Researcher: The target is the single-stranded DNA-binding protein of Streptomyces zhihengii.

Target sequence: MNDTLVTVVGNVATNVEYRDTAAGGMARFRFAVQSRRWDRTSGNWTDGPTSFYTVFAWRSLAANLAASVSVGEPLVVHGRLKVREEDGDGRRRTYVDIDALAAGHDLTRGTAAFRRAPRPEAQVSARQESADGAEQGDPGVGASSPQPRCNAKS

Starting minibinder: SYAFRQFRRLLRDIQQNIERQGMDIDELARLYASMKVHQYLDEVTEAEEQAFAAALRQALENPDGFTEESFERLPPEALRVIERVFRRMQ

In silico complex, binder last:
Amino acid sequence: MNDTLVTVVGNVATNVEYRDTAAGGMARFRFAVQSRRWDRTSGNWTDGPTSFYTVFAWRSLAANLAASVSVGEPLVVHGRLKVREEDGDGRRRTYVDIDALAAGHDLTRGTAAFRRAPRPEAQVSARQESADGAEQGDPGVGASSPQPRCNAKS
Amino acid sequence: SYAFRQFRRLLRDIQQNIERQGMDIDELARLYASMKVHQYLDEVTEAEEQAFAAALRQALENPDGFTEESFERLPPEALRVIERVFRRMQ
């Protein structure tokens, strides 16, 4: 397999769009990577060009991203890079897609609370029987713990 | 001013993305505004984010003619959020 693998660090630029598909969940969002450049005049690093990617995720990763991240949040995304061009209506557009294999919050920029995801098929069967949503409870999530939000046990 | 110089730098970066990738100007104004306010501000309203995006969109109609006087005449709500962002970037 000759896929191009990349790891990018940046910020979520849109809300995560989530959809169910026949192949499982799909999530999509825009992702901004701010480069840095050396400014010879000032002798300092400054902001360089911003590159935008479209991040796609599937199945459990899609659901976890949709449940975990909001616009502006800093992420590390690892996945398969695809570049495509489309011509239409006299305008050419270049799309840079990342099919995500893994993603997580960039902890150089803040903290995050980890919560273990339930198994997809077992969770769907068992939880759909409760149906009313009132069973939220706090089965070991941070709300039931007196610990601050920044602490997630592994 | 510092805020004006940084705002103008955003305008140039947006122009480059339009040219290199053919991206939509309304989309880019919204993406850049959203990115900057959520990256640097702890609390931001939807109205503040939209004011930043509208200011970018307005300036992009004639970026070469966008002066510091033009910047200072932006709506007050846009100026406030723009200056808050760039103060945090400083």

Modeller: All structures and outcomes here are computed predictions rather than measurements, so real binding may differ.

Researcher: What happens in the first trial, D13I in the binder's first helix?

Modeller: It is predicted to bind far worse. Binder D13 rests against target P49 and hydrogen-bonds to both the backbone and side chain of target T50. Isoleucine's side chain can form neither bond, a likely cause, though the variant cannot be placed reliably enough to read its contacts. The starting design remains the baseline.

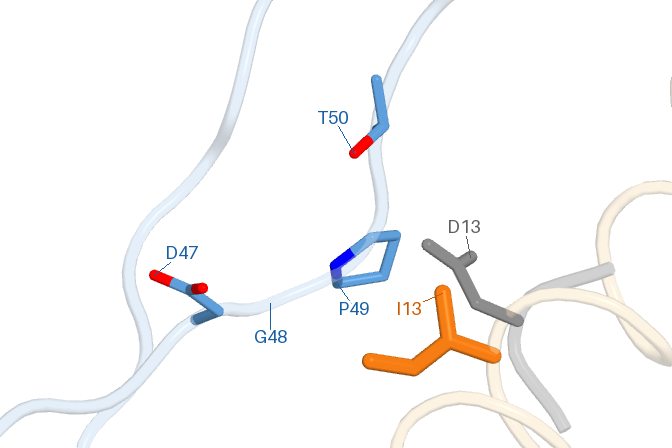
D13I beside target D47, G48, P49 and T50, with the old side chain gray, the new one orange and target residues blue. These views use one predicted model apiece and draw its polar contacts as dashes; the description keeps to bonds found in a majority of the models.

Researcher: And S34E, in the second helix?

Modeller: Predicted binding is worse, so serine stays. Binder S34 only grazes target A13 and V71. Glutamate settles against V71, but binder Y32 loses its contact with target T50. That loss or the added negative charge may be responsible.

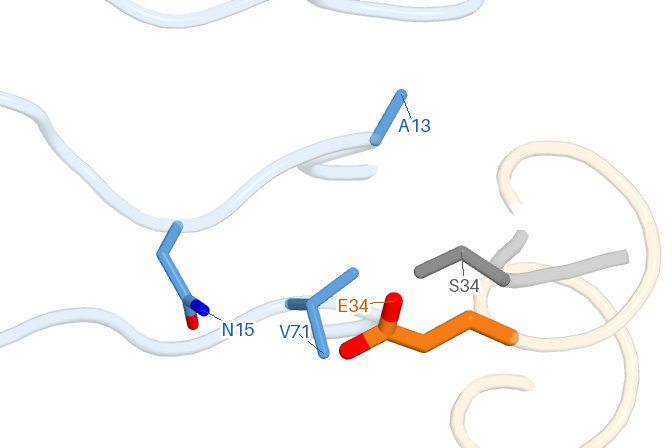
S34E with target A13, N15 and V71.

Researcher: What does L31H do in the same helix?

Modeller: It is expected to bind worse and is dropped. Binder L31 nestles among target A13, R30 and F52, whereas histidine touches target T14 instead. Also lost are binder Q21's backbone hydrogen bond to target T94, binder M23's contact with target F52 and binder E27's salt bridge to target R30. A polar ring seems a poor match for this largely nonpolar patch.

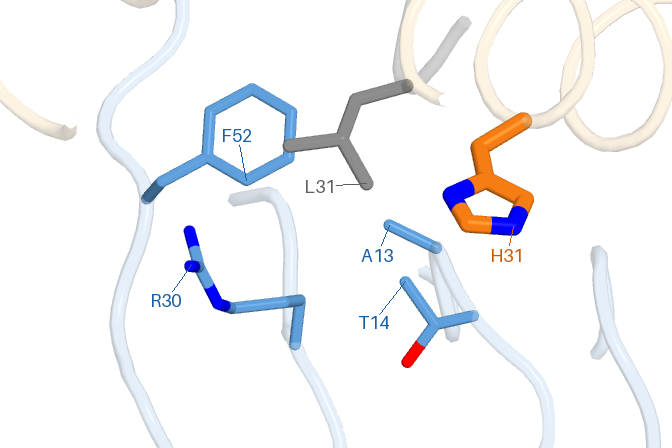
L31H with target A13, T14, R30 and F52.

Researcher: How about M35L, one turn along?

Modeller: This replacement is predicted to bind better and becomes the baseline. Methionine lies against target A32 and T50, while leucine lies against target A13 and A32. Leucine is still hydrophobic but shorter and less flexible, which may suit a surface formed by small alanine side chains.

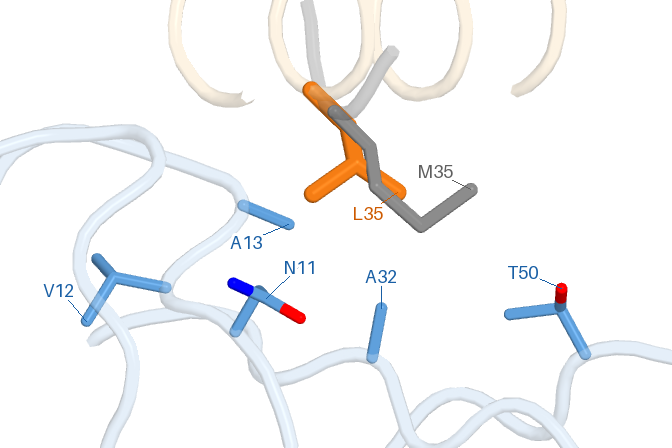
M35L with target N11, V12, A13, A32 and T50.

Researcher: With L35 in place, what about L31W?

Modeller: The prediction is worse binding, so L31 stays. Tryptophan keeps the contact with target A13, reaches A32 and hydrogen-bonds to the backbone of V12, but gives up target R30 and F52. The binder shifts: its Y40 gains contact with target D47, while its L35, H38 and Q39 come away from target A32, V71 and N11, respectively. The large ring probably cannot fit without displacing its neighbours.

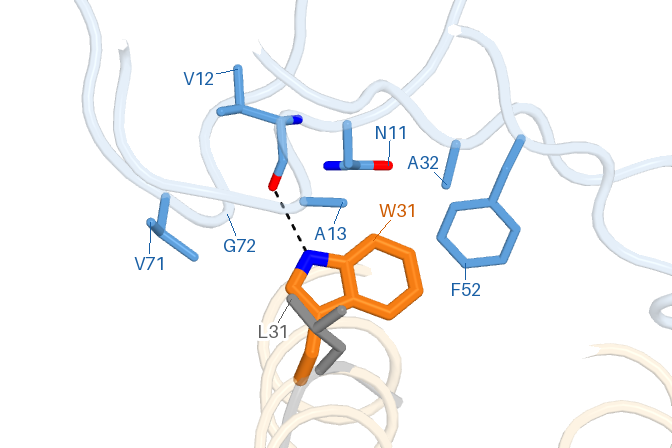
L31W, with the old binder laid onto the new pose, near target N11, V12, A13, A32 and F52.

Researcher: What comes of Y40F, further along the second helix?

Modeller: Predicted binding is about the same, and the baseline keeps tyrosine. Neither ring touches the target consistently in this comparison, which may be why removing the hydroxyl matters little.

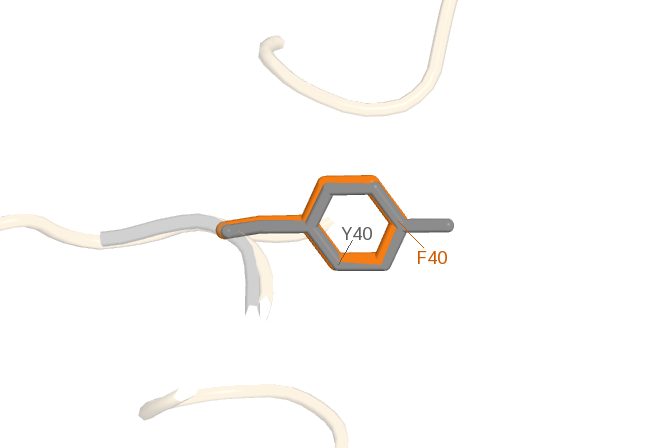
Y40F, with no target residue close enough to be drawn.

Researcher: And N17W, back in the first helix?

Modeller: That design is predicted to bind far worse and is set aside. Binder N17 hydrogen-bonds to the backbone of target T50 and touches target F52. Tryptophan leans on target S51 and F52 without that bond, and binder D13 loses its hold on target P49 and T50. New contacts appear elsewhere, including a hydrogen bond from binder G22's backbone to target R93, but apparently cannot make up for the disruption around T50.

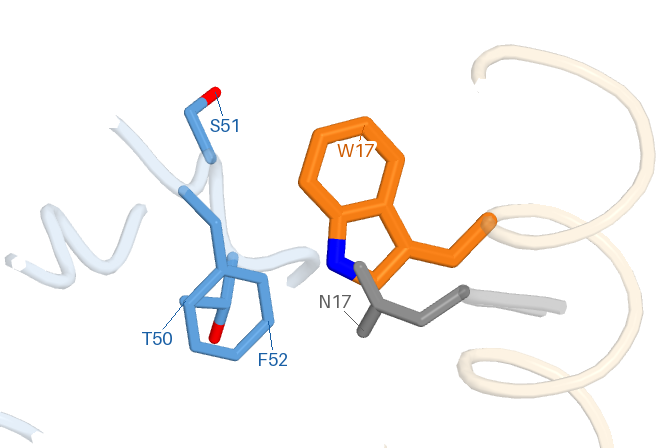
N17W with target T50, S51 and F52.

Researcher: How does L41T fare, in the loop after the second helix?

Modeller: It is expected to bind worse, so leucine is retained. Neither residue has a lasting contact with the target, and binder L35 even gains one with target N11. The contacts do not explain this result.

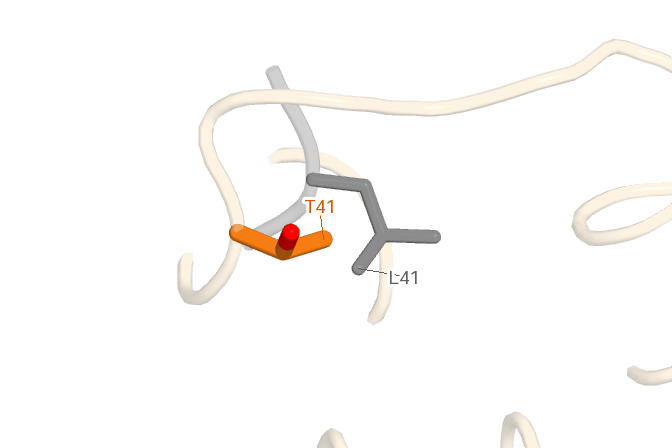
L41T, with no target residue near enough to show.

Researcher: What about A29I, in the second helix?

Modeller: Better binding is predicted, and A29I joins M35L in the baseline. Neither alanine nor isoleucine steadily engages the target. The larger hydrophobic side chain might improve the binder's internal packing, but that is conjecture, since the interface contacts offer no explanation.

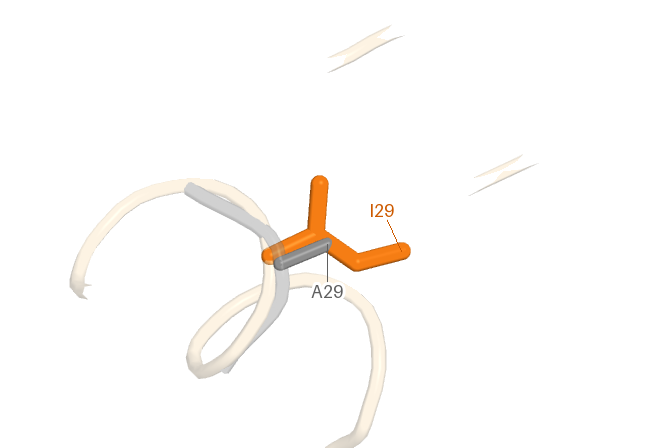
A29I, with no target residue within drawing range.

Researcher: What does the L35N replacement do?

Modeller: It is predicted to bind far worse, and L35 stays. In this baseline, leucine touches target N11 and A32, whereas asparagine keeps only A32. The binder moves, losing contacts that include its R9 hydrogen bond to target T46 and its E27 salt bridge to target R93, although its Q6 and Y40 gain hydrogen bonds. Asparagine is close to leucine in size, so polarity is the likely problem.

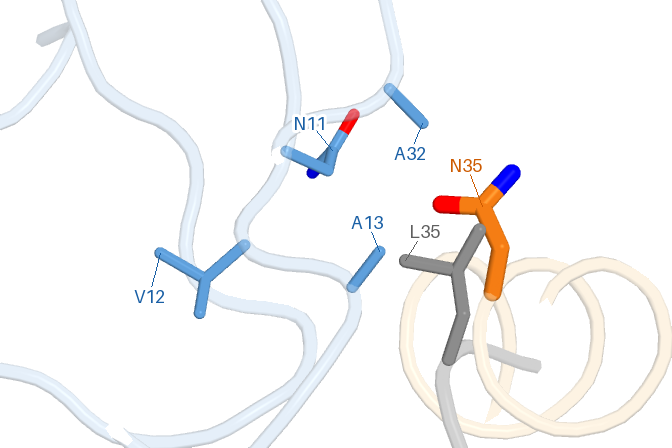
L35N with target N11, V12, A13 and A32.

Researcher: And the trial with N17S?

Modeller: Modelled binding is worse, so asparagine remains. Serine hardly reaches target T50, and the hydrogen bond to its backbone disappears, along with the contact with target F52. The binder repositions, its D13 letting go of target P49 and the T50 backbone, and its R9 of target T46. Together with N17W, this suggests that the position needs a polar group at asparagine's reach.

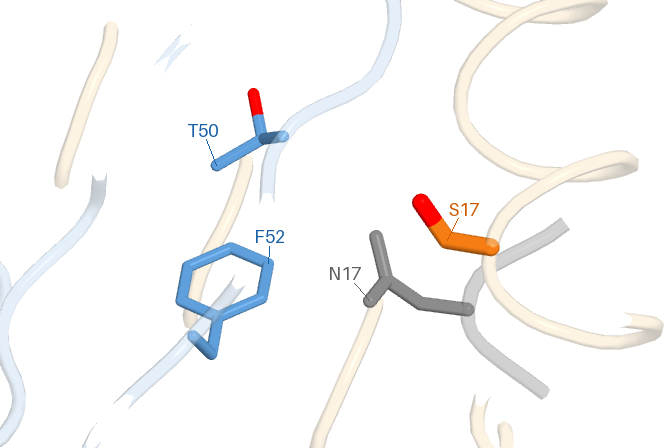
N17S with target T50 and F52.

Researcher: What happens with R9F, in the first helix?

Modeller: It is predicted to bind better and is carried into the baseline. Arginine hydrogen-bonds to target T46, while phenylalanine lies against target R37, G48 and P49. Binder Y2 now bonds to target T46 and touches target S42, and binder R5 forms a salt bridge with target D39, though binder D13 loses some packing against target T50. The ring plausibly suits this glycine and proline surface, and it also removes a positive charge that sits near target R37 in the starting design.

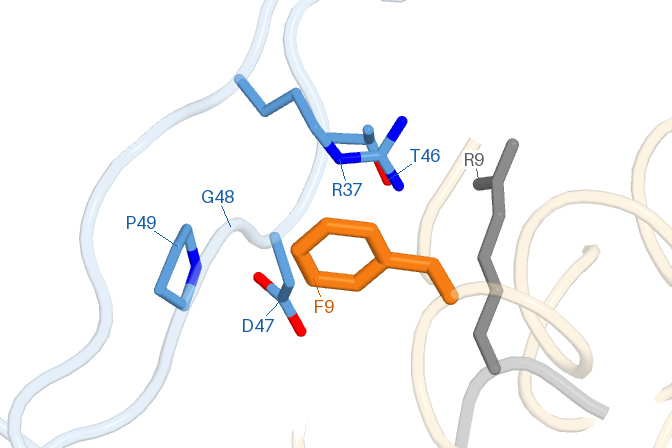
R9F with target R37, T46, D47, G48 and P49.

Researcher: How does D13E compare with that baseline?

Modeller: Far worse binding is predicted, so aspartate stays. Glutamate still touches target P49 and bonds to the backbone of target T50, but it rests against that threonine without bonding to its side chain. Binder N17 also loses its bond to the T50 backbone, and binder E27 its salt bridge to target R93. The charge is unchanged, so one extra methylene seems enough to upset the geometry.

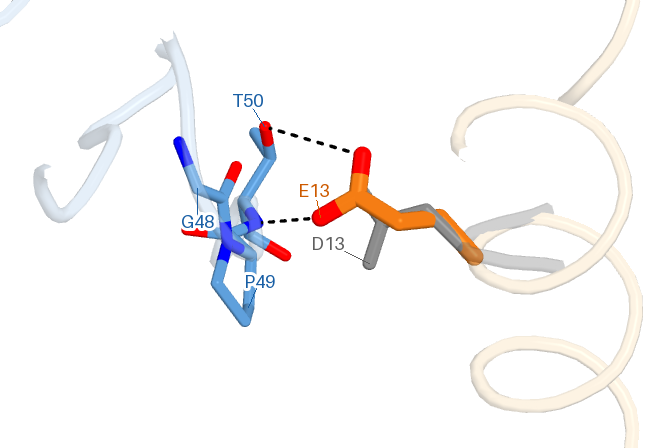
D13E with target G48, P49 and T50.

Researcher: What about R88K, in the fifth helix?

Modeller: Expected binding is essentially unchanged, and the replacement is not kept. Both side chains are positive, and neither makes a stable contact with the target.

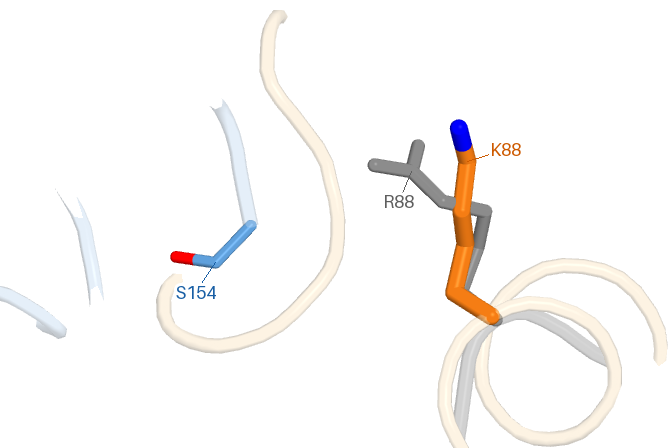
R88K with target S154.

Researcher: And S34R, in the second helix?

Modeller: It is predicted to bind about as well as the baseline, which keeps serine. Arginine rests on target V71, where serine only brushes target A13 and V71. Since a long side chain is tolerated here, glutamate's earlier penalty may reflect its charge more than its size.

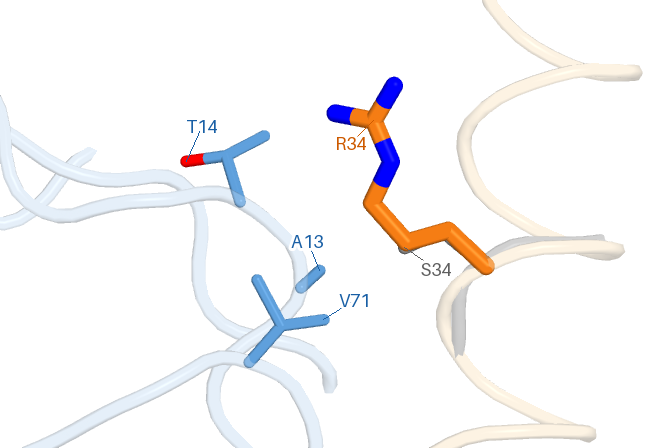
S34R with target A13, T14 and V71.

Researcher: Which design comes out best overall?

Modeller: R9F/A29I/M35L, which is predicted to bind far better than the starting design and has a confidently modelled interface.

Final sequence: SYAFRQFRFLLRDIQQNIERQGMDIDELIRLYASLKVHQYLDEVTEAEEQAFAAALRQALENPDGFTEESFERLPPEALRVIERVFRRMQ

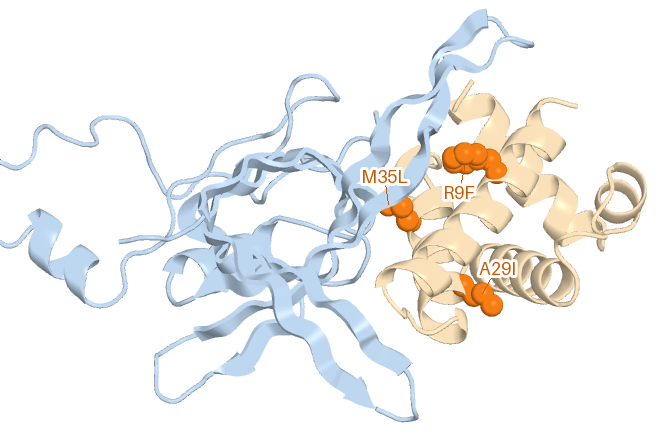
The whole final complex, with the target pale blue, the binder pale orange and the side chains changed by R9F/A29I/M35L as orange spheres.

Researcher: So what does this target want from a binder?

Modeller: The predictions favor precise hydrogen bonding to target T50, flanked by hydrophobic packing. In the binder's first helix, that means aspartate at 13 and asparagine at 17, with phenylalanine at 9 against target R37, G48 and P49. In the second helix, they favor leucine at 31 against target A13, R30 and F52, and leucine at 35 against target A32. Binder M23, L28 and Y32 also surround target F52, while binder R5, E27 and K36 supply salt bridges, though no trial tests these residues. Away from direct contact, isoleucine at 29 and leucine at 41 are preferred for unclear reasons.

The predictions argue against lengthening D13 or removing its polar group, shrinking or enlarging N17, and placing an aromatic ring at 31, a polar residue at 35 or glutamate at 34. Above all, they favor added packing that leaves the hydrogen bonds to target T50 intact.